# Designing an antibody Fv against an HMA domain-containing protein

Our target was an HMA domain-containing protein from Pseudomonadota: MQLFTVQGMTCGHCVRAVTQAIKHEDPAAEVQVELASKEVKVESTLSAEHIIRLMGEEGYQAQLA

Our starting Fv, numbered sequentially along each chain, was: VH: QVQLVQSGAEVKKPGSSVKVSCKASGGTFRGYRRSWVRQAPGQGLEWMGWIHILIGFPNYAQKFQGRVIITADESSNTAYMELNSLKSEDTAVYYCAKLKASGGSDDDGDFAISLDIWGQGTMVTVSS VL: DIVLTQTPLSLPVSLGDQASISCRSSQSLLNSNGNNILHWYLQKPGQSPKLLIYKASNRASGVPDRFSGSGSGTDFTLKISRVEAEDLGVYFCSQISQDFRATFGAGTKLELK

Co-folded model of the target and the binder:
């Protein structure tokens, strides 16, 4: 399980956007988004660097917590 | 390489509608947000709205709320922009563009959100 | 919404001149990380806009070093140290909000005298 802090997540559409971007690359991934704390938890075979790139391409600056 | 290809030029009468397509092609396409921007002859760029291809939920500029419908077809990686109740003032080149963050990696605040790939533009002429 | 005001709207030059274009924002574009989220695009005649400068001062890939951007907060400047024919066109400043809404300046047309 990998934890990220993410900037730019201000609405409910952010949850679906992040979740779908990650699951598009790894359909078996588990993604939990906490809007209040701006955190994303990911269980996936994707590397942290790859997940950061996916979120970045959606417009969300992320870093591994 | 990755590109956005738009549908061809259209000539329309006032009161009609136009629907412009924007298809992503040219390899692995990353990033799902598509913005629509128009440019009247001799004028600046005017943002119309965006859509997320996977979710299909649009966001509209206030000026176009109620006249613009932005949709997407995930299976063909295509976004559409429909503008209704056309007026001569809607004569413009309509662009689609892809939202991009710099590289997708976090390095010393180099993160930037921009429109990095633009379609070739679609001329829509509204004349009586 | 954020308003971007460009000056001048038209900038006649001779080749080899230095050119300077201003963009003023109605709100600060400095984000929490200390970055100025202001971009510059060049649109050559008959072409789509192309990214020129991102985050106020960073040249996009392939952009010559005669282009430089500066400024912070609400006031930004694009400079061309020596204008070449390929630099002619319209320059736009732009920002994209956290909810992905784009704003553009009105544009500055760089043209020959």
């Amino acid at each position: 399980m990998q934890l990220f802090t993410v900037q730019g997540m201000t609405c409910g559409h952010c949850v679906r956007a992040v979740t779908q971007a990650i699951k598009h690359e790894d359909p078996a991934a588990e993604v939990q988004v906490e809007l209040a704390s701006k955190e994303v938890k990911v269980e996936s075979t994707l590397s942290a660097e790859h997940i950061i790139r996916l979120m970045g391409e959606e417009g969300y600056q992320a870093q591994l917590a | 390489q990755v590109q956005l290809v738009q549908s061809g030029a259209e000539v329309k009468k006032p009161g009609s509608s136009v629907k412009v397509s924007c298809k992503a092609s040219g390899g692995t396409f990353r990033g799902y947000r598509r913005s629509w921007v128009r440019q009247a002859p001799g004028q600046g760029l005017e943002w119309m709205g965006w859509i997320h291809i996977l979710i299909g939920f649009p966001n509209y500029a206030q000026k176009f709320q109620g006249r613009v419908i932005i949709t997407a077809d995930e299976s063909s990686n295509t976004a559409y922009m429909e503008l209704n109740s056309l007026k001569s003032e809607d004569t413009a080149v309509y662009y689609c563009a892809k939202l991009k963050a710099s590289g997708g990696s976090d390095d010393d605040g180099d993160f930037a959100i921009s429109l990095d790939i633009w379609g070739q533009g679609t001329m829509v002429t509204v004349s009586s | 919404d954020i308003v971007l005001t460009q000056t001048p709207l038209s900038l006649p030059v001779s080749l080899g001149d230095q050119a300077s274009i201003s963009c003023r924002s109605s709100q600060s574009l400095l984000n929490s990380n200390g970055n100025n989220i202001l971009h510059w695009y060049l649109q050559k005649p008959g072409q789509s806009p192309k990214l020129l400068i991102y985050k106020a001062s960073n040249r996009a890939s392939g952009v010559p070093d005669r282009f430089s951007g500066s400024g912070s907060g609400t006031d930004f400047t694009l400079k061309i140290s020596r204008v070449e024919a390929e630099d002619l066109g319209v320059y736009f400043c732009s920002q994209i909000s956290q909810d992905f809404r784009a704003t553009f300046g009105a544009g500055t047309k760089l043209e020959l005298k």

Every structure and every verdict on binding here came from computation rather than experiment.

## 1. Positions H:31, H:100 and L:32

We began with H:glycine 31 to leucine, H:lysine 100 to arginine and L:serine 32 to glycine. (H: and L: mark the binder's heavy and light chains; target residues have no prefix.) The starting design had no reliable placement on the target, so the original contacts were unknown.

With these substitutions, recognition of the target was predicted to deteriorate. The variant could not be placed either, leaving no contacts to explain why.

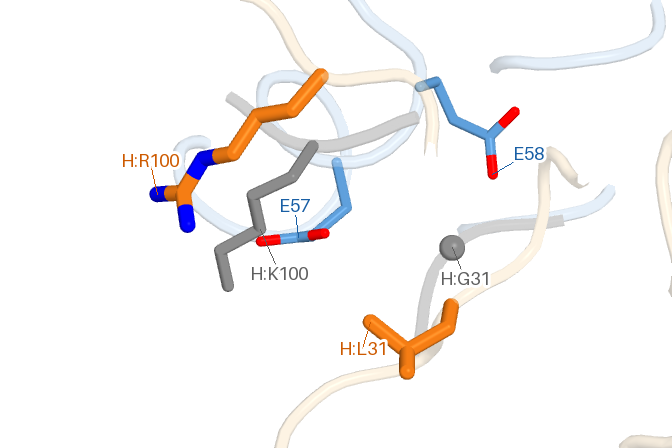
H:Gly31 to leucine and H:Lys100 to arginine near Glu57 and Glu58, with old side chains gray, new ones orange and target residues blue. Only one of the repeated predictions is pictured each time, with dashes for its possible hydrogen bonds; the description keeps to bonds found in a majority of the models.

## 2. Positions H:31 and H:53

Next came H:glycine 31 to valine and H:isoleucine 53 to proline, in CDR-H1 and CDR-H2, again without known partners.

The predicted effect was weaker binding, and the pose stayed uncertain. Both substitutions restrict the backbone, so they may have disfavored useful loop shapes.

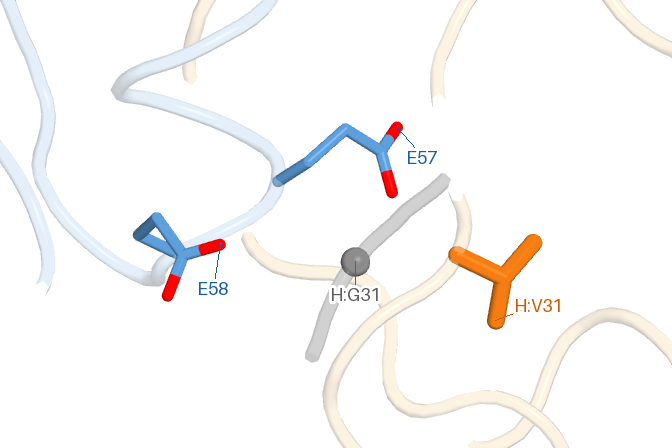
H:Gly31 to valine, with target Glu57 and Glu58.

## 3. Positions H:32 and H:106

H:tyrosine 32 to methionine and H:aspartate 106 to threonine removed a ring from CDR-H1 and a charge from CDR-H3. Neither had an identifiable contact.

Judged against the running best, still the starting design, the computed effect was about neutral. No dependable pose emerged, and the pair was left behind.

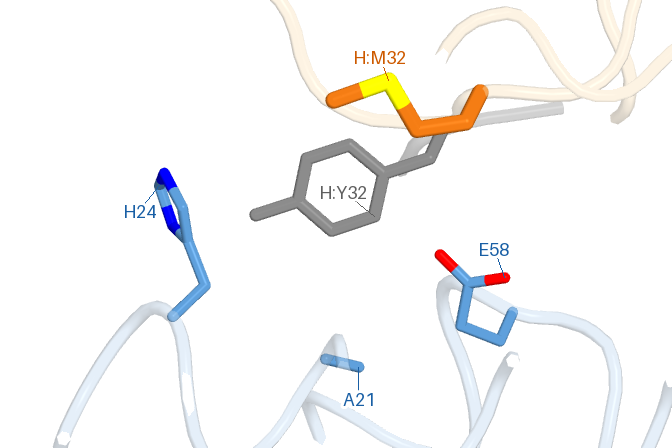
H:Tyr32 to methionine, with target Ala21, His24 and Glu58.

## 4. Positions H:32 and H:104

What about H:tyrosine 32 to alanine with H:glycine 104 to alanine? These trimmed the same ring away and added a methyl group to CDR-H3, at sites whose contacts were unresolved.

This variant was modelled as a weaker binder than the running best. With its placement also doubtful, I had no structural explanation.

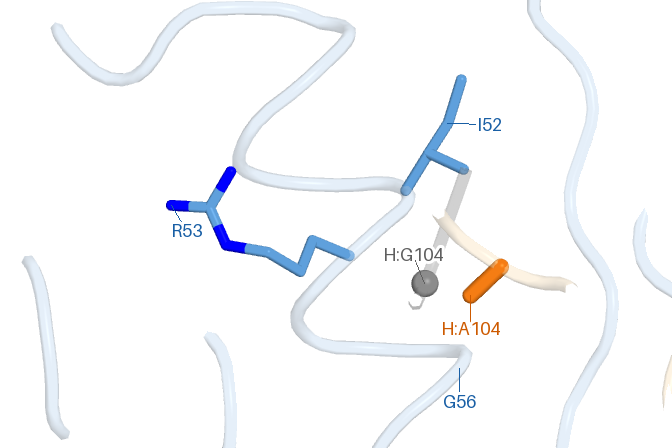
H:Gly104 to alanine, with target Ile52, Arg53 and Gly56.

## 5. Positions H:99 and H:111

H:leucine 99 to glycine and H:phenylalanine 111 to tyrosine both fell in CDR-H3, whose partners were still unknown.

Recognition was expected to deteriorate, and again no clear pose formed. Glycine may have loosened the loop, or the added hydroxyl may have been awkward to bury.

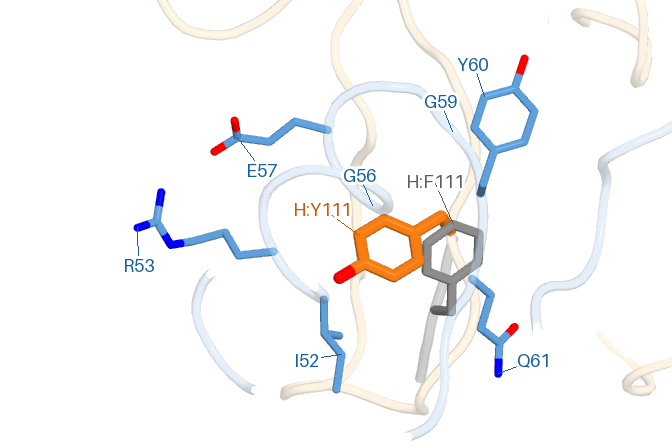
H:Phe111 to tyrosine, with target residues including Gly56, Gly59, Tyr60 and Gln61.

## 6. Positions H:103, H:109 and H:110

Staying in CDR-H3, we came to H:glycine 103 to phenylalanine, H:glycine 109 to serine and H:aspartate 110 to asparagine, none with established contacts.

The predicted effect was stronger binding, and this became the running best. Now we had a credible pose. H:Phe103 lay against Arg53 and Gly56 on a target helix, while H:Ser109 and H:Asn110 made no consistent contact. Glycine leaves room on a helix surface, and arginine offers a long flank for a ring to rest on. That plausibly helped, although the three substitutions were never separated.

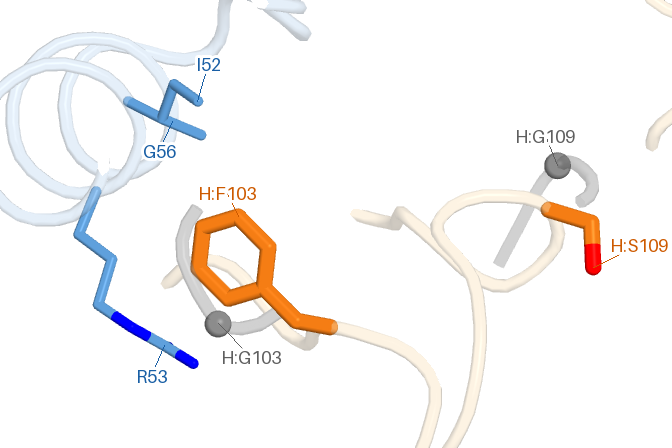
H:Gly103 to phenylalanine and H:Gly109 to serine, with target Ile52, Arg53 and Gly56 and the old binder laid onto the new pose.

## 7. Positions H:32 and H:33

Then came H:tyrosine 32 to valine and H:arginine 33 to methionine. The tyrosine rested on Ala21 and His24, hydrogen-bonded to His24 and made a backbone hydrogen bond with Glu58. The arginine hydrogen-bonded to Tyr60 and the backbone of Glu58.

Against the running best, the computed effect on binding was a large reduction. The pose became unreliable, probably because neither new side chain could reproduce that polar network.

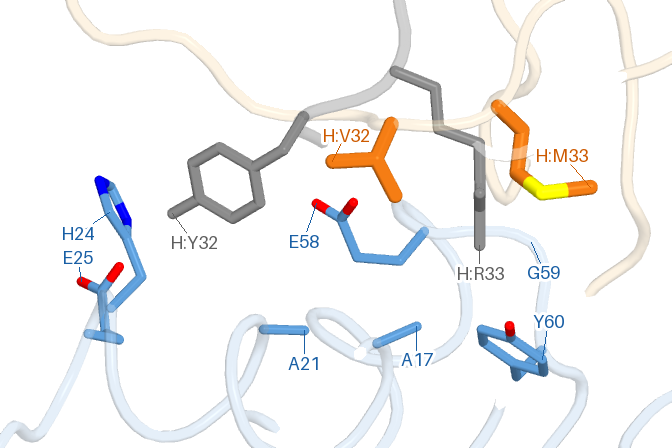
H:Tyr32 to valine and H:Arg33 to methionine, with target residues including Ala21, His24, Glu58 and Tyr60.

## 8. Positions H:57 and L:31

This variant paired H:phenylalanine 57 to tyrosine with L:asparagine 31 to aspartate. The CDR-H2 phenylalanine touched His13, while the CDR-L1 asparagine had no regular partner.

It was predicted to be a stronger binder, and both substitutions were carried forward. H:Tyr57 still met His13, and L:Asp31 remained unengaged. An aromatic ring suits a histidine neighbor, but these unchanged contacts did not explain the gain.

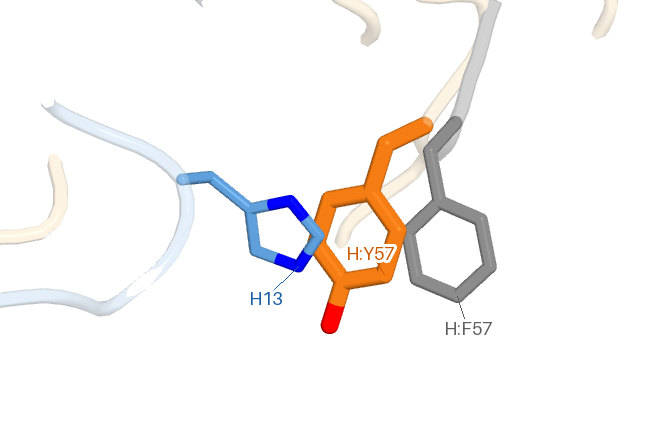
H:Phe57 to tyrosine, with target His13.

## 9. Positions H:55, H:101 and H:103

Here we had H:isoleucine 55 to methionine, H:alanine 101 to asparagine and H:phenylalanine 103 to leucine. The CDR-H2 isoleucine leaned on Arg16 and Ala17. The alanine sat against Gly56 and Glu57, with a backbone hydrogen bond to the latter, and the phenylalanine covered Arg53 and Gly56.

Modelled recognition deteriorated sharply, and the binder could no longer be placed with confidence. Asparagine may have crowded a tight site, or methionine and leucine may have fitted the helices poorly.

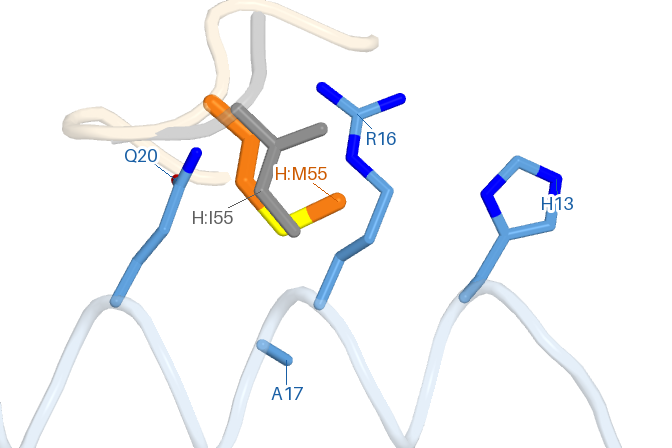
H:Ile55 to methionine, with target His13, Arg16, Ala17 and Gln20.

## 10. Positions H:30, H:33 and H:103

Next were H:arginine 30 to lysine, H:arginine 33 to leucine and H:phenylalanine 103 to tryptophan. H:Arg30 formed a salt bridge with Glu25, hydrogen-bonded to His50 and lay along Leu54 and Glu57. H:Arg33 bonded to Glu58 and Tyr60, and H:Phe103 met Arg53 and Gly56.

The expected effect was much weaker binding, with no trustworthy pose. Lysine keeps the charge but lacks arginine's broad hydrogen-bonding head, leucine has neither, and tryptophan needs extra room. Any of these could have mattered.

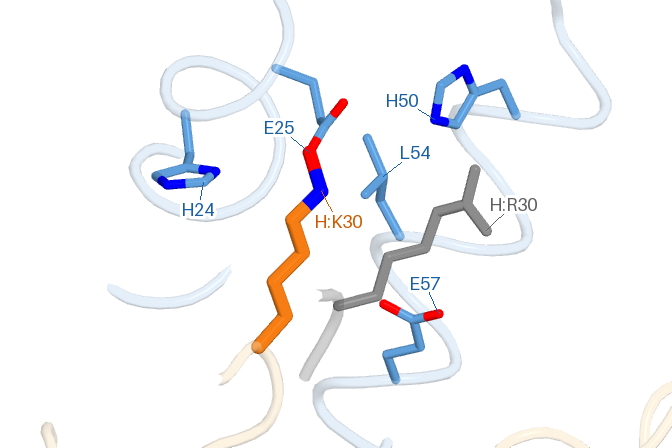
H:Arg30 to lysine, with target residues including Glu25, His50, Leu54 and Glu57.

## 11. Positions H:32 and H:108

What about H:tyrosine 32 to proline and H:aspartate 108 to proline? The tyrosine engaged Ala21, His24 and Glu58. The CDR-H3 aspartate touched and hydrogen-bonded to Gln63, and made a backbone hydrogen bond with Gln61.

Judged against the running best, predicted binding was reduced. H:Pro32 touched only Glu58, while H:Pro108 met Glu49, Ile52 and Arg53. H:Arg33 gained a salt bridge with Glu58, H:Phe103 reached Glu57, and H:Ser109 made a backbone hydrogen bond with Gln61. However, H:Arg30 lost His50, Leu54 and Glu57. My reading was that the CDR-H1 losses outweighed the gains.

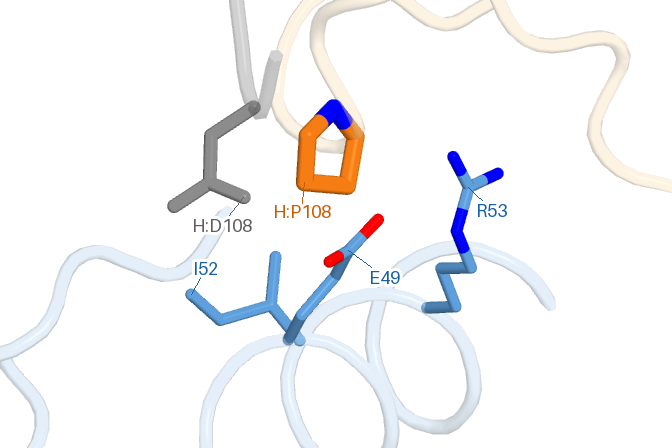
H:Asp108 to proline, with target Glu49, Ile52 and Arg53 and the old binder laid onto the new pose.

## 12. Positions H:55, H:103 and L:100

This variant combined H:isoleucine 55 to glutamine, H:phenylalanine 103 to tyrosine and L:phenylalanine 100 to lysine. H:Ile55 contacted Arg16 and Ala17, H:Phe103 covered Arg53 and Gly56, and L:Phe100, in CDR-L3, lay on Gly59 and Tyr60.

It was computed to be a far weaker binder, and its placement became uncertain. Each substitution put a polar or charged group into a packing site, where shedding water was probably costly.

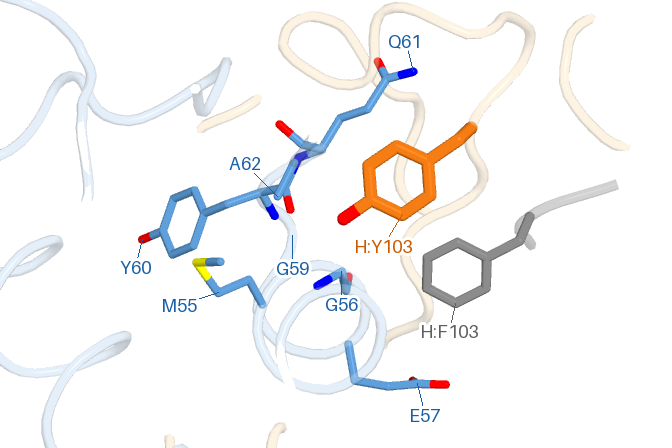
H:Phe103 to tyrosine, with target Met55 through Ala62 and the variant laid onto the earlier design's pose.

## 13. Positions H:34 and H:113

We moved on to H:arginine 34 to isoleucine and H:isoleucine 113 to leucine. The CDR-H1 arginine had no persistent target contact, and the CDR-H3 isoleucine touched Gly59.

Recognition was predicted to deteriorate. H:Ile34 found no partner, H:Leu113 kept Gly59, and L:Gln98 picked up Gly8. But H:Arg30 lost its bond to His50, and H:Tyr32 came away from Ala21 and His24. Perhaps H:Arg34 had supported its loop indirectly, though the leucine could also have contributed.

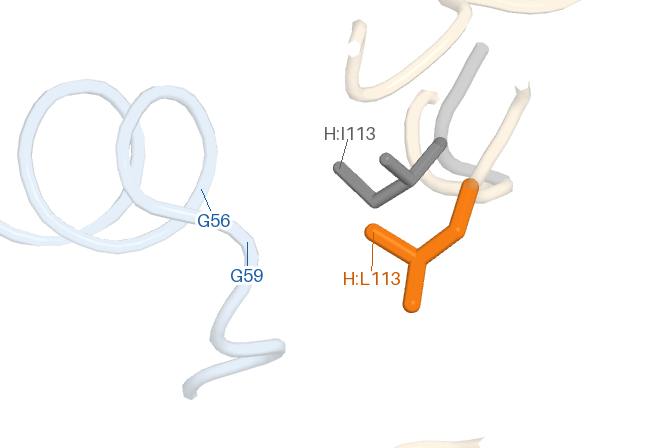
H:Ile113 to leucine, with target Gly56 and Gly59.

## 14. Positions H:116 and L:97

H:aspartate 116 to glycine and L:serine 97 to aspartate removed a negative charge from CDR-H3 and added one to CDR-L3. Neither original residue consistently touched the target.

The expected effect was much stronger binding, and this became the running best. The new residues made no lasting target contact either, yet H:Arg33 gained a salt bridge with Glu58. An indirect change in loop shape or electrostatics seemed plausible. That bridge had also appeared in variant 11, so it was no guarantee of improvement.

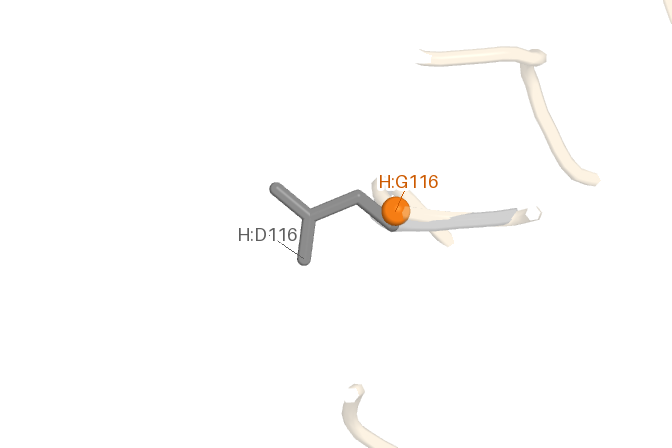
H:Asp116 to glycine, with no target residue close enough to draw.

## 15. Positions H:104 and H:108

Then came H:glycine 104 to isoleucine and H:aspartate 108 to proline. In this running best, neither residue had a stable target partner.

The modelled effect on binding was roughly neutral, and the pair was not kept. H:Ile104 stayed unengaged, while H:Pro108 met Ile52 and Arg53. H:Ser109 gained a backbone hydrogen bond with Gln61, and H:Ile55 gained one with Arg16 while trading Ala17 for Gln20. Meanwhile, H:Lys98 lost its salt bridge with Glu57, and H:Ala101 left Gly56. Gains and losses apparently cancelled.

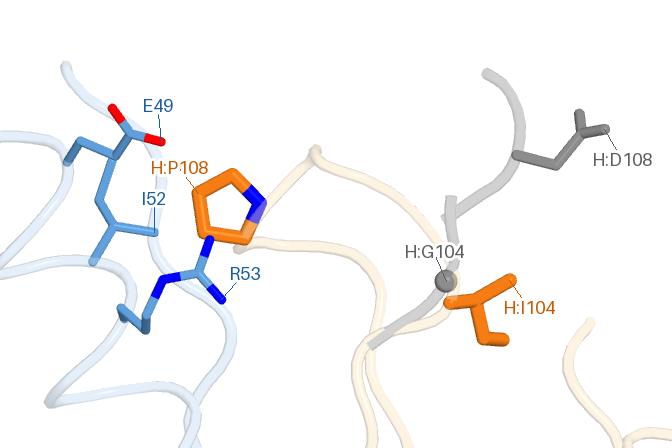
H:Asp108 to proline and H:Gly104 to isoleucine, with target Glu49, Ile52 and Arg53 and the old binder laid onto the new pose.

## 16. Positions H:100 and H:113

H:lysine 100 to asparagine came with H:isoleucine 113 to leucine. The lysine only grazed Glu57, and the isoleucine rested on Gly59.

This variant was predicted to be a weaker binder than the running best. Both contacts persisted, and H:Tyr32 even gained a hydrogen bond to His24, so the contacts did not explain the decline. Losing a positive charge near Glu57 may have hurt, as may the leucine shared with variant 13.

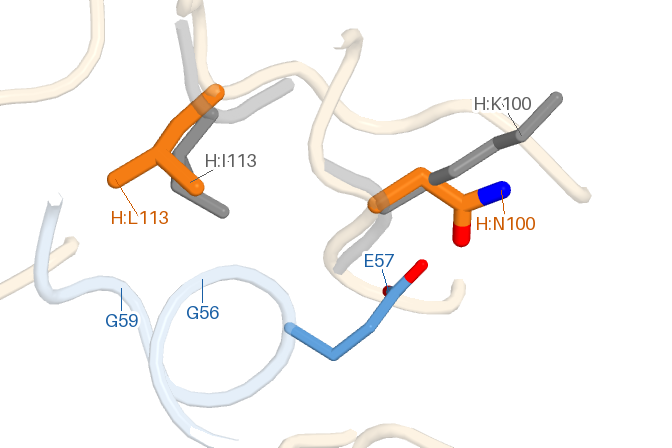
H:Ile113 to leucine and H:Lys100 to asparagine, with target Gly56, Glu57 and Gly59.

## What this target wanted from a binder

The overall best was variant 14, which also carried the substitutions of variants 6 and 8: VH: QVQLVQSGAEVKKPGSSVKVSCKASGGTFRGYRRSWVRQAPGQGLEWMGWIHILIGYPNYAQKFQGRVIITADESSNTAYMELNSLKSEDTAVYYCAKLKASFGSDDDSNFAISLGIWGQGTMVTVSS VL: DIVLTQTPLSLPVSLGDQASISCRSSQSLLDSNGNNILHWYLQKPGQSPKLLIYKASNRASGVPDRFSGSGSGTDFTLKISRVEAEDLGVYFCSQIDQDFRATFGAGTKLELK

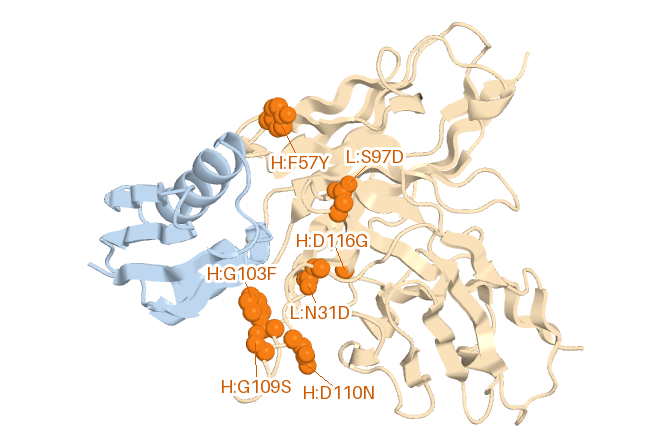
The whole final complex, with the target pale blue, the binder pale orange and side chains that differ from the start as orange spheres.

Its predicted binding was far better than the start's, with moderate confidence in the interface. Because substitutions always came in groups, the lessons for single positions remained inferences.

First, the predictions favored positive and hydrogen-bonding side chains facing the target's helical glutamates: H:Arg30 at Glu25, H:Lys98 at Glu57, and H:Arg33 and H:His52 at Glu58. L:Asn33 added a hydrogen bond to Gln7.

Second, they favored nonpolar cover around Gly56, Gly59 and Tyr60, supplied by H:Phe103, H:Phe111, L:Phe100, H:Ile113 and the small H:Ala101. Along the helix from His13 to His24, they favored aromatic H:Tyr57 and H:Tyr32 at the histidines, with aliphatic H:Ile55 and H:Leu54 between them. Residues without direct contacts mattered too, as H:Gly116 with L:Asp97 showed.

Finally, the predictions argued against stripping CDR-H1 of its arginines or tyrosine, and against reshaping the nonpolar packing residues or making several of them polar together. New contacts brought no predicted gain when established ones were lost in exchange.